Scientist: How does an antibody grip a surface where greasy side chains lie among glutamates and lysines? It has to cover the hydrophobic parts without leaving buried charges unpaired. The target is a type II toxin-antitoxin system HicB family antitoxin from Pleurocapsales.

Target sequence: MDSLKYKIVIQWSNEDNCFLVSLPDFADEQQWVTHGETYQEALENAIEVMDILVEIYQEKGKALPVANTLYNSVA

Starting antibody Fv: VH: EVKLLESGPGLVQPSQTLSLTCTVSGFSLTDYGVSWVRQPPGKGLEWIAAILSGGHKFYNSALKSRLSINRDTSKSQVFLKMNSLQTEDTAIYFCTRYSLRNAMDYWGPGTMVTVSS VL: DIQMTQSPPSLSASLGDKVTITCQASQDLHDLLAWYQQKPGKAPRQLIRYVDTLELGTPSRFSGSGSGRDFSFSISNVASEDIASYYCLQILNRPTFGAGTKLEIK

Backbone model:
């Protein structure tokens, strides 16, 4: 995979005292899939989880989620 | 050959702090994480803490306030501390090799911890 | 946190039977689910990862299936060495084991 264009959302959690990561393009209601103590760690972990999910989908012949690009409407 | 080995005090009194060590060989702690899982006698498995290859730590939500996980990568050791022990913390404690790619693919033999007066 | 409901808590089988154990998650796991066997007095052994991928050395009579929130583990041709407790594990976030299923041979 040359590059993935899925959304990554990184948000601070006071409850967990860390950054939580969600991957909104994957069709589910999961609020977060990984975490990190810094933005950099959270992003690195997010990419690892994303790569693993894509590999699993491909190995099982599941259709990957369609990546939503930047919002079309500028008006 | 991947191996993990738990060591700990065996018998501990209530309110004391548990200190467990997992010594690993056959892999680097910078390549794979380690997880701790406990099992009370006659009961199921309960995950309690993990430290990932990058050093990220996470804990069972119900136990988080009493737990601390750390490591020394140069000694191939992972440490678990649990404060304010209660008799309900009596269990076999296992350390496992852990990663998102491999789940918990290698397990130590476990060490029994008895919390009793 | 993700809840894992494993059933049945125990089952009794005859040699040669096929048995099935189920796990239901409170949310989609994206196939990040594994199955473990624990023989009496031993540490658990990982048998299956990613729902249906057999670990090296897992006999082919063991299988897994399912997707989303609903997963099954089956043993065909049950043998006496299969006497054990079996656990599912989700690894999408903070790992959670199912409550376990004890298999006995009658």
């Amino acid at each position: 995979m040359d590059s993935l264009k899925y959304k990554i959302v990184i948000q601070w959690s006071n409850e967990d005292n860390c950054f939580l990561v969600s991957l909104p393009d994957f069709a589910d209601e999961q609020q977060w899939v990984t975490h990190g103590e810094t933005y950099q760690e959270a992003l690195e972990n997010a990419i690892e989880v994303m790569d693993i999910l894509v590999e699993i989908y491909q190995e099982k012949g599941k259709a990957l989620p369609v990546a939503n690009t930047l919002y079309n409407s500028v008006a | 050959e991947v191996k993990l080995l738990e060591s700990g005090p065996g018998l501990v009194q209530p309110s004391q702090t548990l200190s467990l060590t997992c010594t690993v060989s056959g892999f680097s702690l910078t390549d794979y994480g380690v997880s701790w899982v406990r099992q009370p006698p006659g009961k199921g498995l309960e995950w309690i803490a993990a430290i990932l290859s990058g050093g990220h730590k996470f804990y069972n939500s119900a136990l988080k306030s009493r737990l601390s996980i750390n490591r020394d990568t140069s000694k191939s050791q992972v440490f678990l501390k649990m404060n304010s022990l209660q008799t309900e913390d009596t269990a076999i404690y296992f350390c496992t090799r852990y990663s998102l790619r491999n789940a918990m693919d290698y397990w130590g033999p476990g060490t029994m911890v008895t919390v009793s007066s | 946190d993700i809840q894992m409901t494993q059933s049945p808590p125990s089952l009794s089988a005859s040699l040669g039977d096929k048995v099935t154990i189920t796990c239901q998650a409170s949310q989609d796991l994206h196939d990040l689910l594994a199955w473990y066997q624990q023989k009496p007095g031993k540490a658990p052994r990982q048998l299956i990862r990613y729902v249906d991928t057999l670990e090296l050395g897992t006999p082919s009579r063991f299988s897994g299936s399912g997707s989303g929130r609903d997963f099954s583990f089956s043993i065909s041709n049950v043998a006496s060495e299969d006497i054990a407790s079996y656990y599912c594990l989700q690894i999408l976030n903070r790992p959670t084991f199912g409550a376990g299923t004890k298999l006995e041979i009658k």

Colleague: Every structure and binding effect here is computed, not measured. Numbering runs sequentially along each chain.

Scientist: Heavy-chain L100, in CDR-H3, rests against the target's helical residues V49 and I52. What does L100F do?

Colleague: The candidate ranks about the same, so the parent sequence stays. Phenylalanine keeps V49 and reaches target N45 and E48, but gives up I52. The gains and loss may cancel.

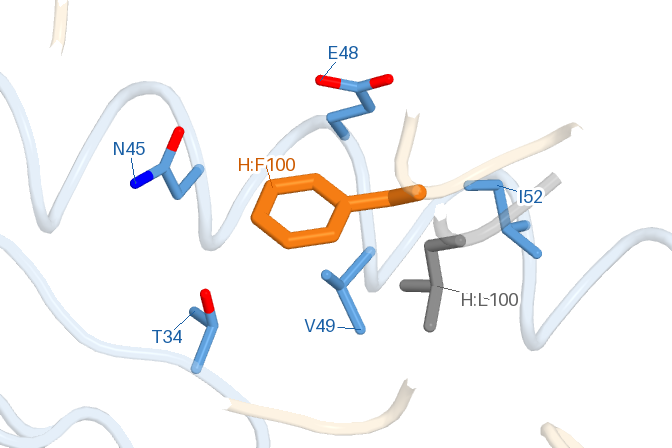
Heavy-chain L100F, with the old side chain gray, the new one orange, and target residues including N45, E48, V49 and I52 blue. The close-ups each come from a single predicted structure, whose polar contacts are dashed; a bond that most other predictions lack is treated as absent in the text.

Scientist: Light-chain L92, in CDR-L3, touches V33 on a target strand. What about L92S?

Colleague: It ranks worse. No reliable pose emerges, but a small polar serine probably cannot cover valine as leucine does.

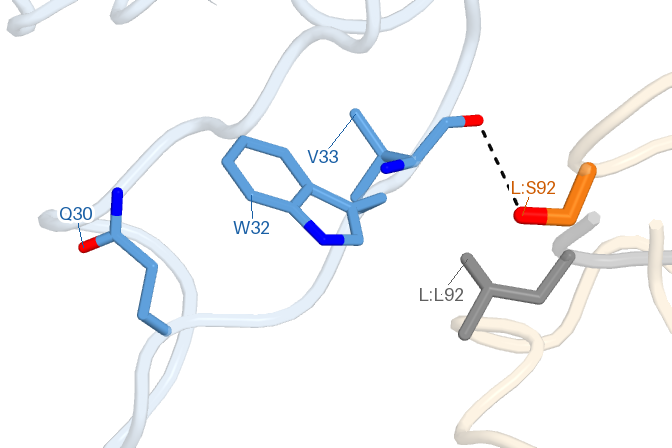
Light-chain L92S beside target Q30, W32 and V33.

Scientist: Heavy-chain R101, in CDR-H3, lies against target I52 and forms a salt bridge with E55. How does R101L fare?

Colleague: It is predicted to impair binding. The geometry is uncertain, though leucine cannot pair with glutamate, which may explain the cost.

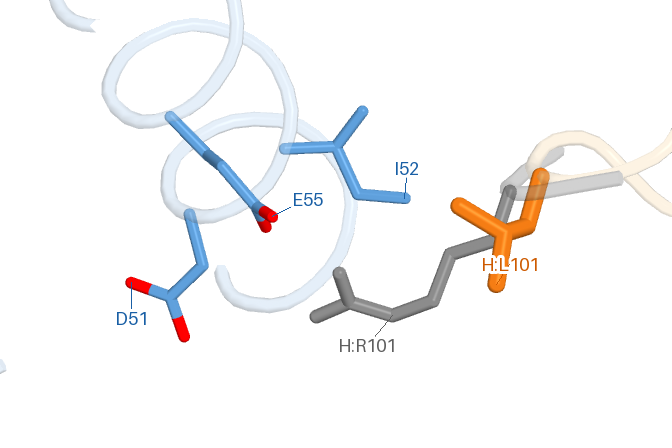
Heavy-chain R101L near target D51, I52 and E55.

Scientist: Light-chain L32 in CDR-L1 and Y50 in CDR-L2 both touch target I56, and Y50 has a backbone hydrogen bond to K60. Suppose we combine L32W and Y50W?

Colleague: The pair is inferior by the score. Neither ring is placed with confidence. Crowding is plausible, but I cannot blame either mutation alone.

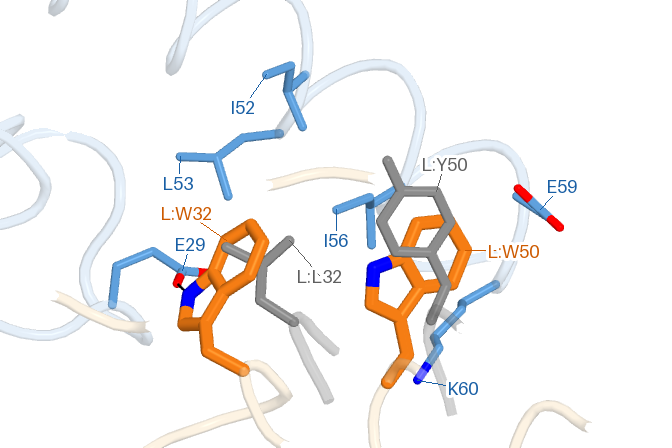
Light-chain L32W and Y50W around target L53, I56 and K60.

Scientist: And light-chain Y50S alone, removing the ring that meets I56?

Colleague: Its rank is essentially unchanged, and it is not carried forward. The backbone bond to target K60 survives without the I56 contact, suggesting the ring is dispensable. Meanwhile, heavy-chain L100 reaches target E48, and heavy-chain R101 trades I52 for a salt bridge with E59.

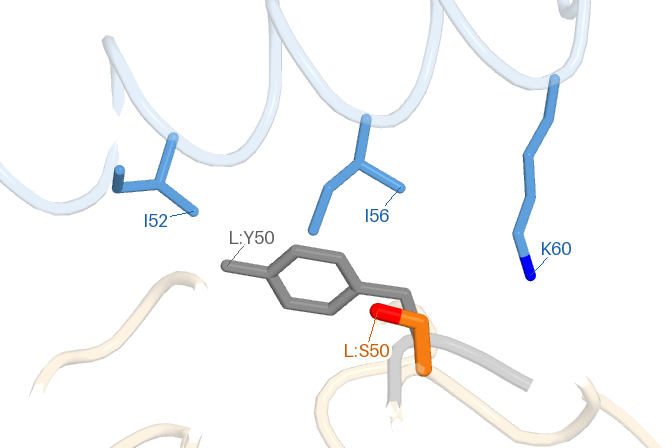
Light-chain Y50S with target I52, I56 and K60.

Scientist: Back at heavy-chain L100, over target V49 and I52, what happens with L100W?

Colleague: It ranks far better and becomes the parent sequence. Tryptophan holds both contacts and adds N45 and E48. Its broad ring seems to span a stretch of helix that leucine and phenylalanine only partly cover. Light-chain N93 also gains contact with target V33 and T34, and a hydrogen bond to H35.

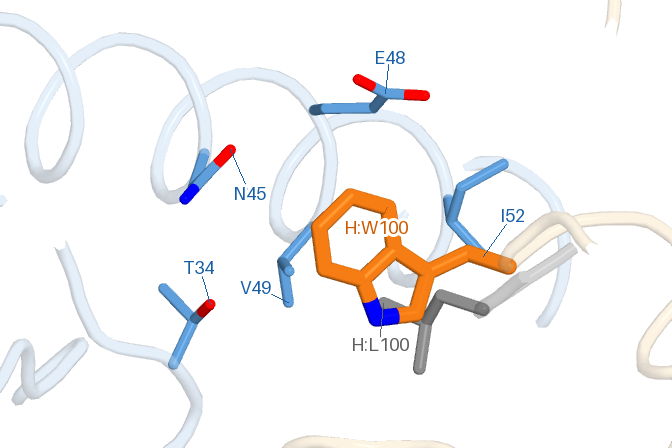
Heavy-chain L100W against target N45, E48, V49 and I52.

Scientist: With that ring spanning target N45 to I52, how does heavy-chain W100M compare?

Colleague: It is expected to be a far weaker binder. Methionine reaches only V49 and I52, while heavy-chain H56 and F58 lose target E44 and N45, respectively. New light-chain contacts with target W32 and D16 apparently cannot replace that coverage.

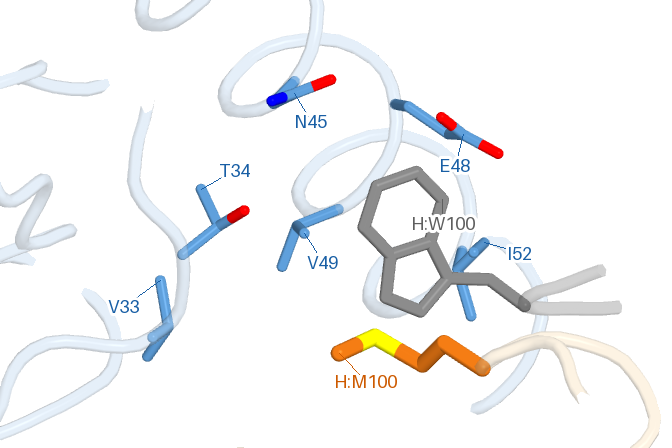
Heavy-chain W100M near target N45, E48, V49 and I52.

Scientist: Heavy-chain L52, in CDR-H2, only grazes target N45. What does L52Y give?

Colleague: A candidate that ranks far worse. It has no dependable pose, and the faint original contact does not explain such a drop.

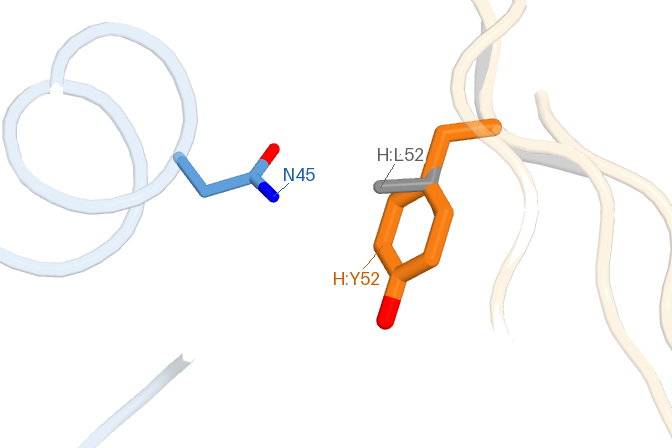
Heavy-chain L52Y overlaid on the parent's pose, beside target N45.

Scientist: Light-chain D31, in CDR-L1, lies against target K60 and forms salt bridges with K60 and K62. What about D31S?

Colleague: That is predicted to impair binding. Serine merely brushes target I56. Losing contact with both lysines probably outweighs a new hydrogen bond from light-chain T53 to K60.

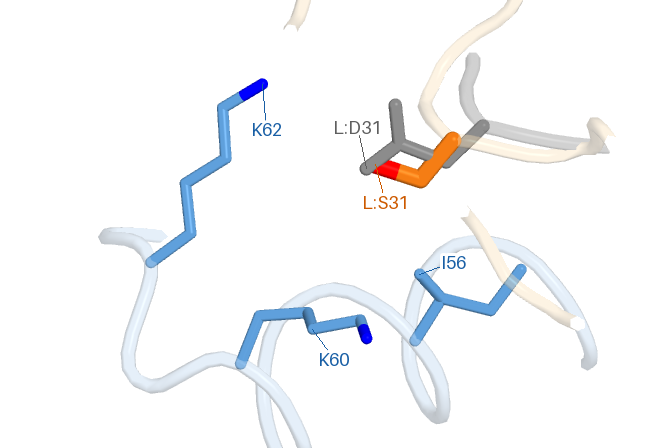
Light-chain D31S with target I56, K60 and K62.

Scientist: Suppose heavy-chain L52, at the fringe of target N45, shrinks through L52S?

Colleague: It is far inferior by the score, and its placement is unresolved. Since both larger and smaller replacements suffer, leucine may support the antibody's own loop shape.

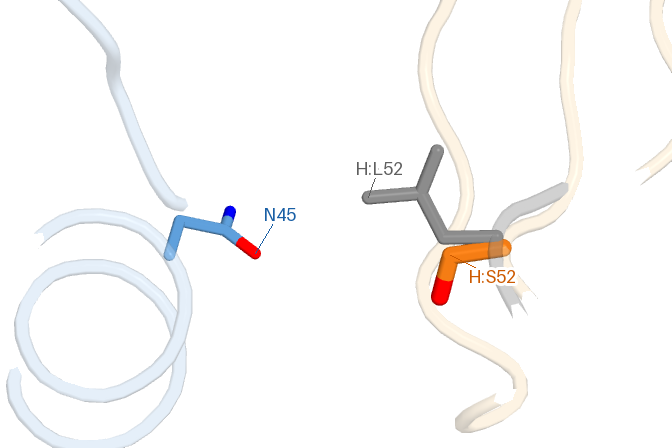
Heavy-chain L52S superimposed on the parent's pose, near target N45.

Scientist: Light-chain L32 now nestles against target L53 and I56. How does L32V do?

Colleague: It ranks far worse. Valine hardly reaches either residue, so it is probably too short. Light-chain N93 also loses target T34 and H35 while gaining W32, and light-chain D1 approaches the like-charged target D16. Heavy-chain K64 gains a hydrogen bond to the target's N17 backbone, apparently too little to compensate.

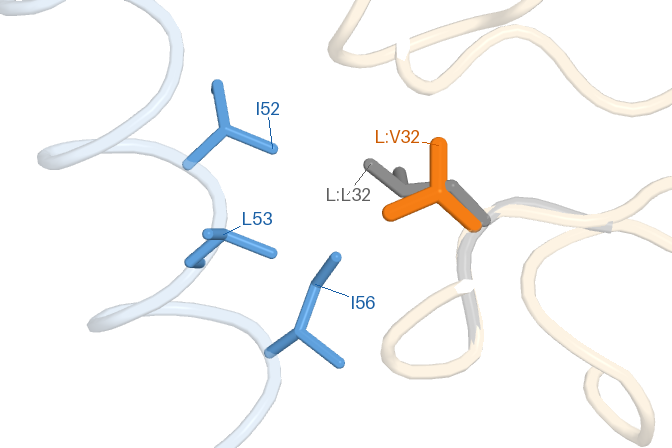
Light-chain L32V facing target I52, L53 and I56.

Scientist: Heavy-chain R101 meets target I52 and E55, while light-chain T53, in CDR-L2, skims E59. What of R101Y with T53V?

Colleague: Together they are predicted to impair binding greatly. There is no trustworthy pose. Losing arginine's charge would fit the R101L result, but T53V may contribute.

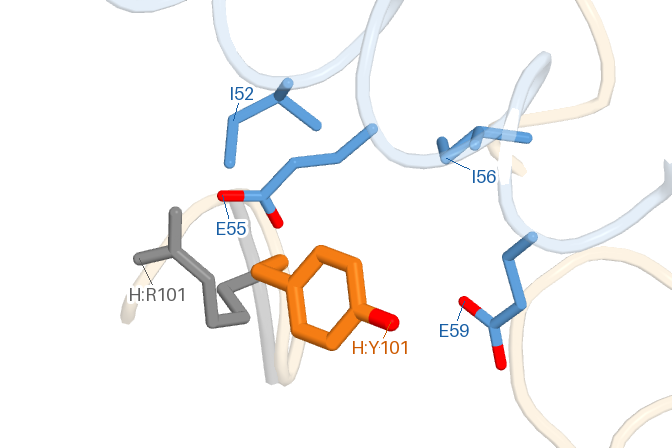
Heavy-chain R101Y laid onto the parent's pose, with target I52, E55, I56 and E59.

Scientist: Light-chain D28, in CDR-L1, scarcely meets target Q31, and light-chain L32 covers L53 and I56. What about D28G plus L32W?

Colleague: Expect a much weaker binder. Neither residue can be placed reliably. Both candidates containing L32W rank worse, hinting that tryptophan is too bulky there, but neither isolates it, and glycine could loosen the loop.

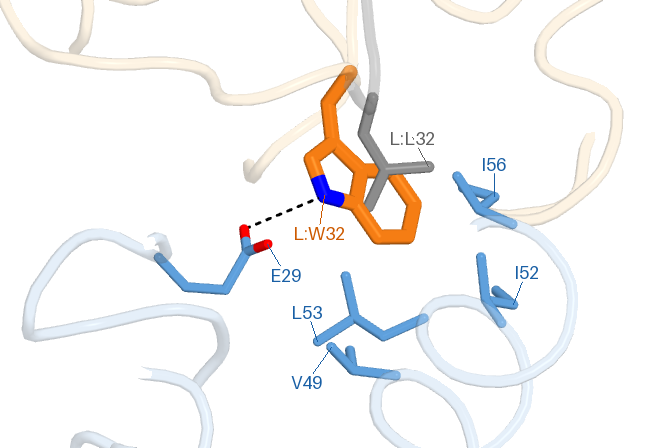
Light-chain L32W among target V49, I52, L53 and I56.

Scientist: Light-chain D31 still pairs with target K60 and K62. What does D31W do?

Colleague: It is predicted to improve binding and joins the parent sequence. Tryptophan lies against target I56, Y57, K60 and K62, although the salt bridges go and light-chain L32 loses target L53. Lysines have long hydrocarbon stems, so covering them may matter more here than pairing their charges. Serine does neither.

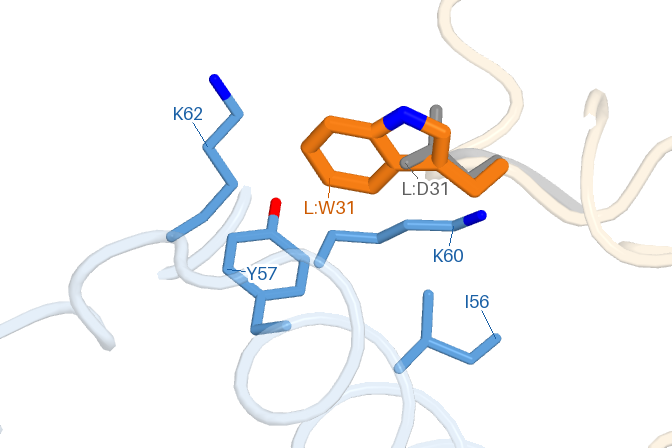
Light-chain D31W alongside target I56, Y57, K60 and K62.

Scientist: Light-chain Y50 touches target I56 and E59, with its backbone bond to K60. Light-chain N93, in CDR-L3, contacts target V33 and T34 and hydrogen-bonds to H35. How do Y50T and N93D fare together?

Colleague: The candidate is superior by the score, and both mutations are kept. Threonine gives up E59, retains I56 and the backbone bond, and adds a hydrogen bond to K60. Aspartate preserves asparagine's contacts. Light-chain T53 also bonds to target K60, and heavy-chain R101 gains a salt bridge with E59. The smaller threonine may make room for these polar contacts, but neither mutation can take sole credit.

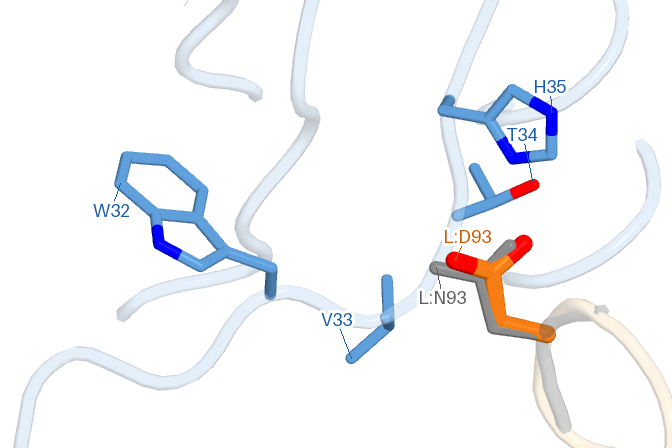
Light-chain N93D beside target W32, V33, T34 and H35.

Scientist: Which design is best overall?

Colleague: The one carrying heavy-chain L100W and light-chain D31W, Y50T and N93D. It ranks far better than the start, and its interface is confidently predicted.

Its sequence: VH: EVKLLESGPGLVQPSQTLSLTCTVSGFSLTDYGVSWVRQPPGKGLEWIAAILSGGHKFYNSALKSRLSINRDTSKSQVFLKMNSLQTEDTAIYFCTRYSWRNAMDYWGPGTMVTVSS VL: DIQMTQSPPSLSASLGDKVTITCQASQDLHWLLAWYQQKPGKAPRQLIRTVDTLELGTPSRFSGSGSGRDFSFSISNVASEDIASYYCLQILDRPTFGAGTKLEIK

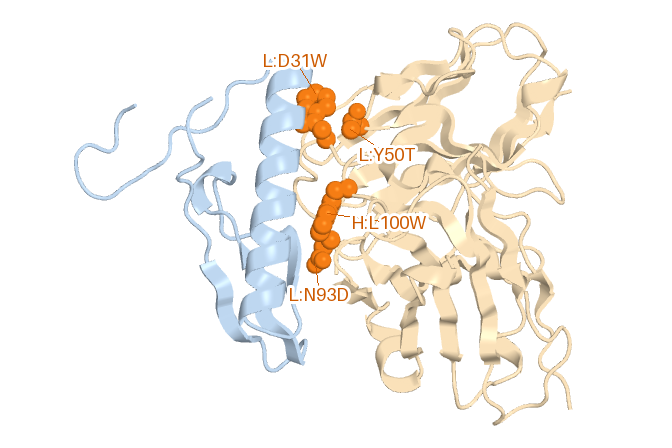
The final complex, with the target pale blue, the antibody pale orange, and side chains that differ from the start as orange spheres.

Scientist: So what does this target want from a binder?

Colleague: The predictions favor tryptophan at heavy-chain 100, across target N45, E48, V49 and I52, and at light-chain 31, over target I56, Y57, K60 and K62. They favor leucine at light-chain 32 and 92, against target I56 and V33, and arginine at heavy-chain 101, facing E55 and E59. Light-chain T50 and D93, hydrogen-bonding to target K60 and H35, are supported as a pair. The predictions argue against shortening those leucines, removing that arginine's charge, shrinking either tryptophan or replacing heavy-chain L52, and, less certainly, against extra bulk at light-chain 32.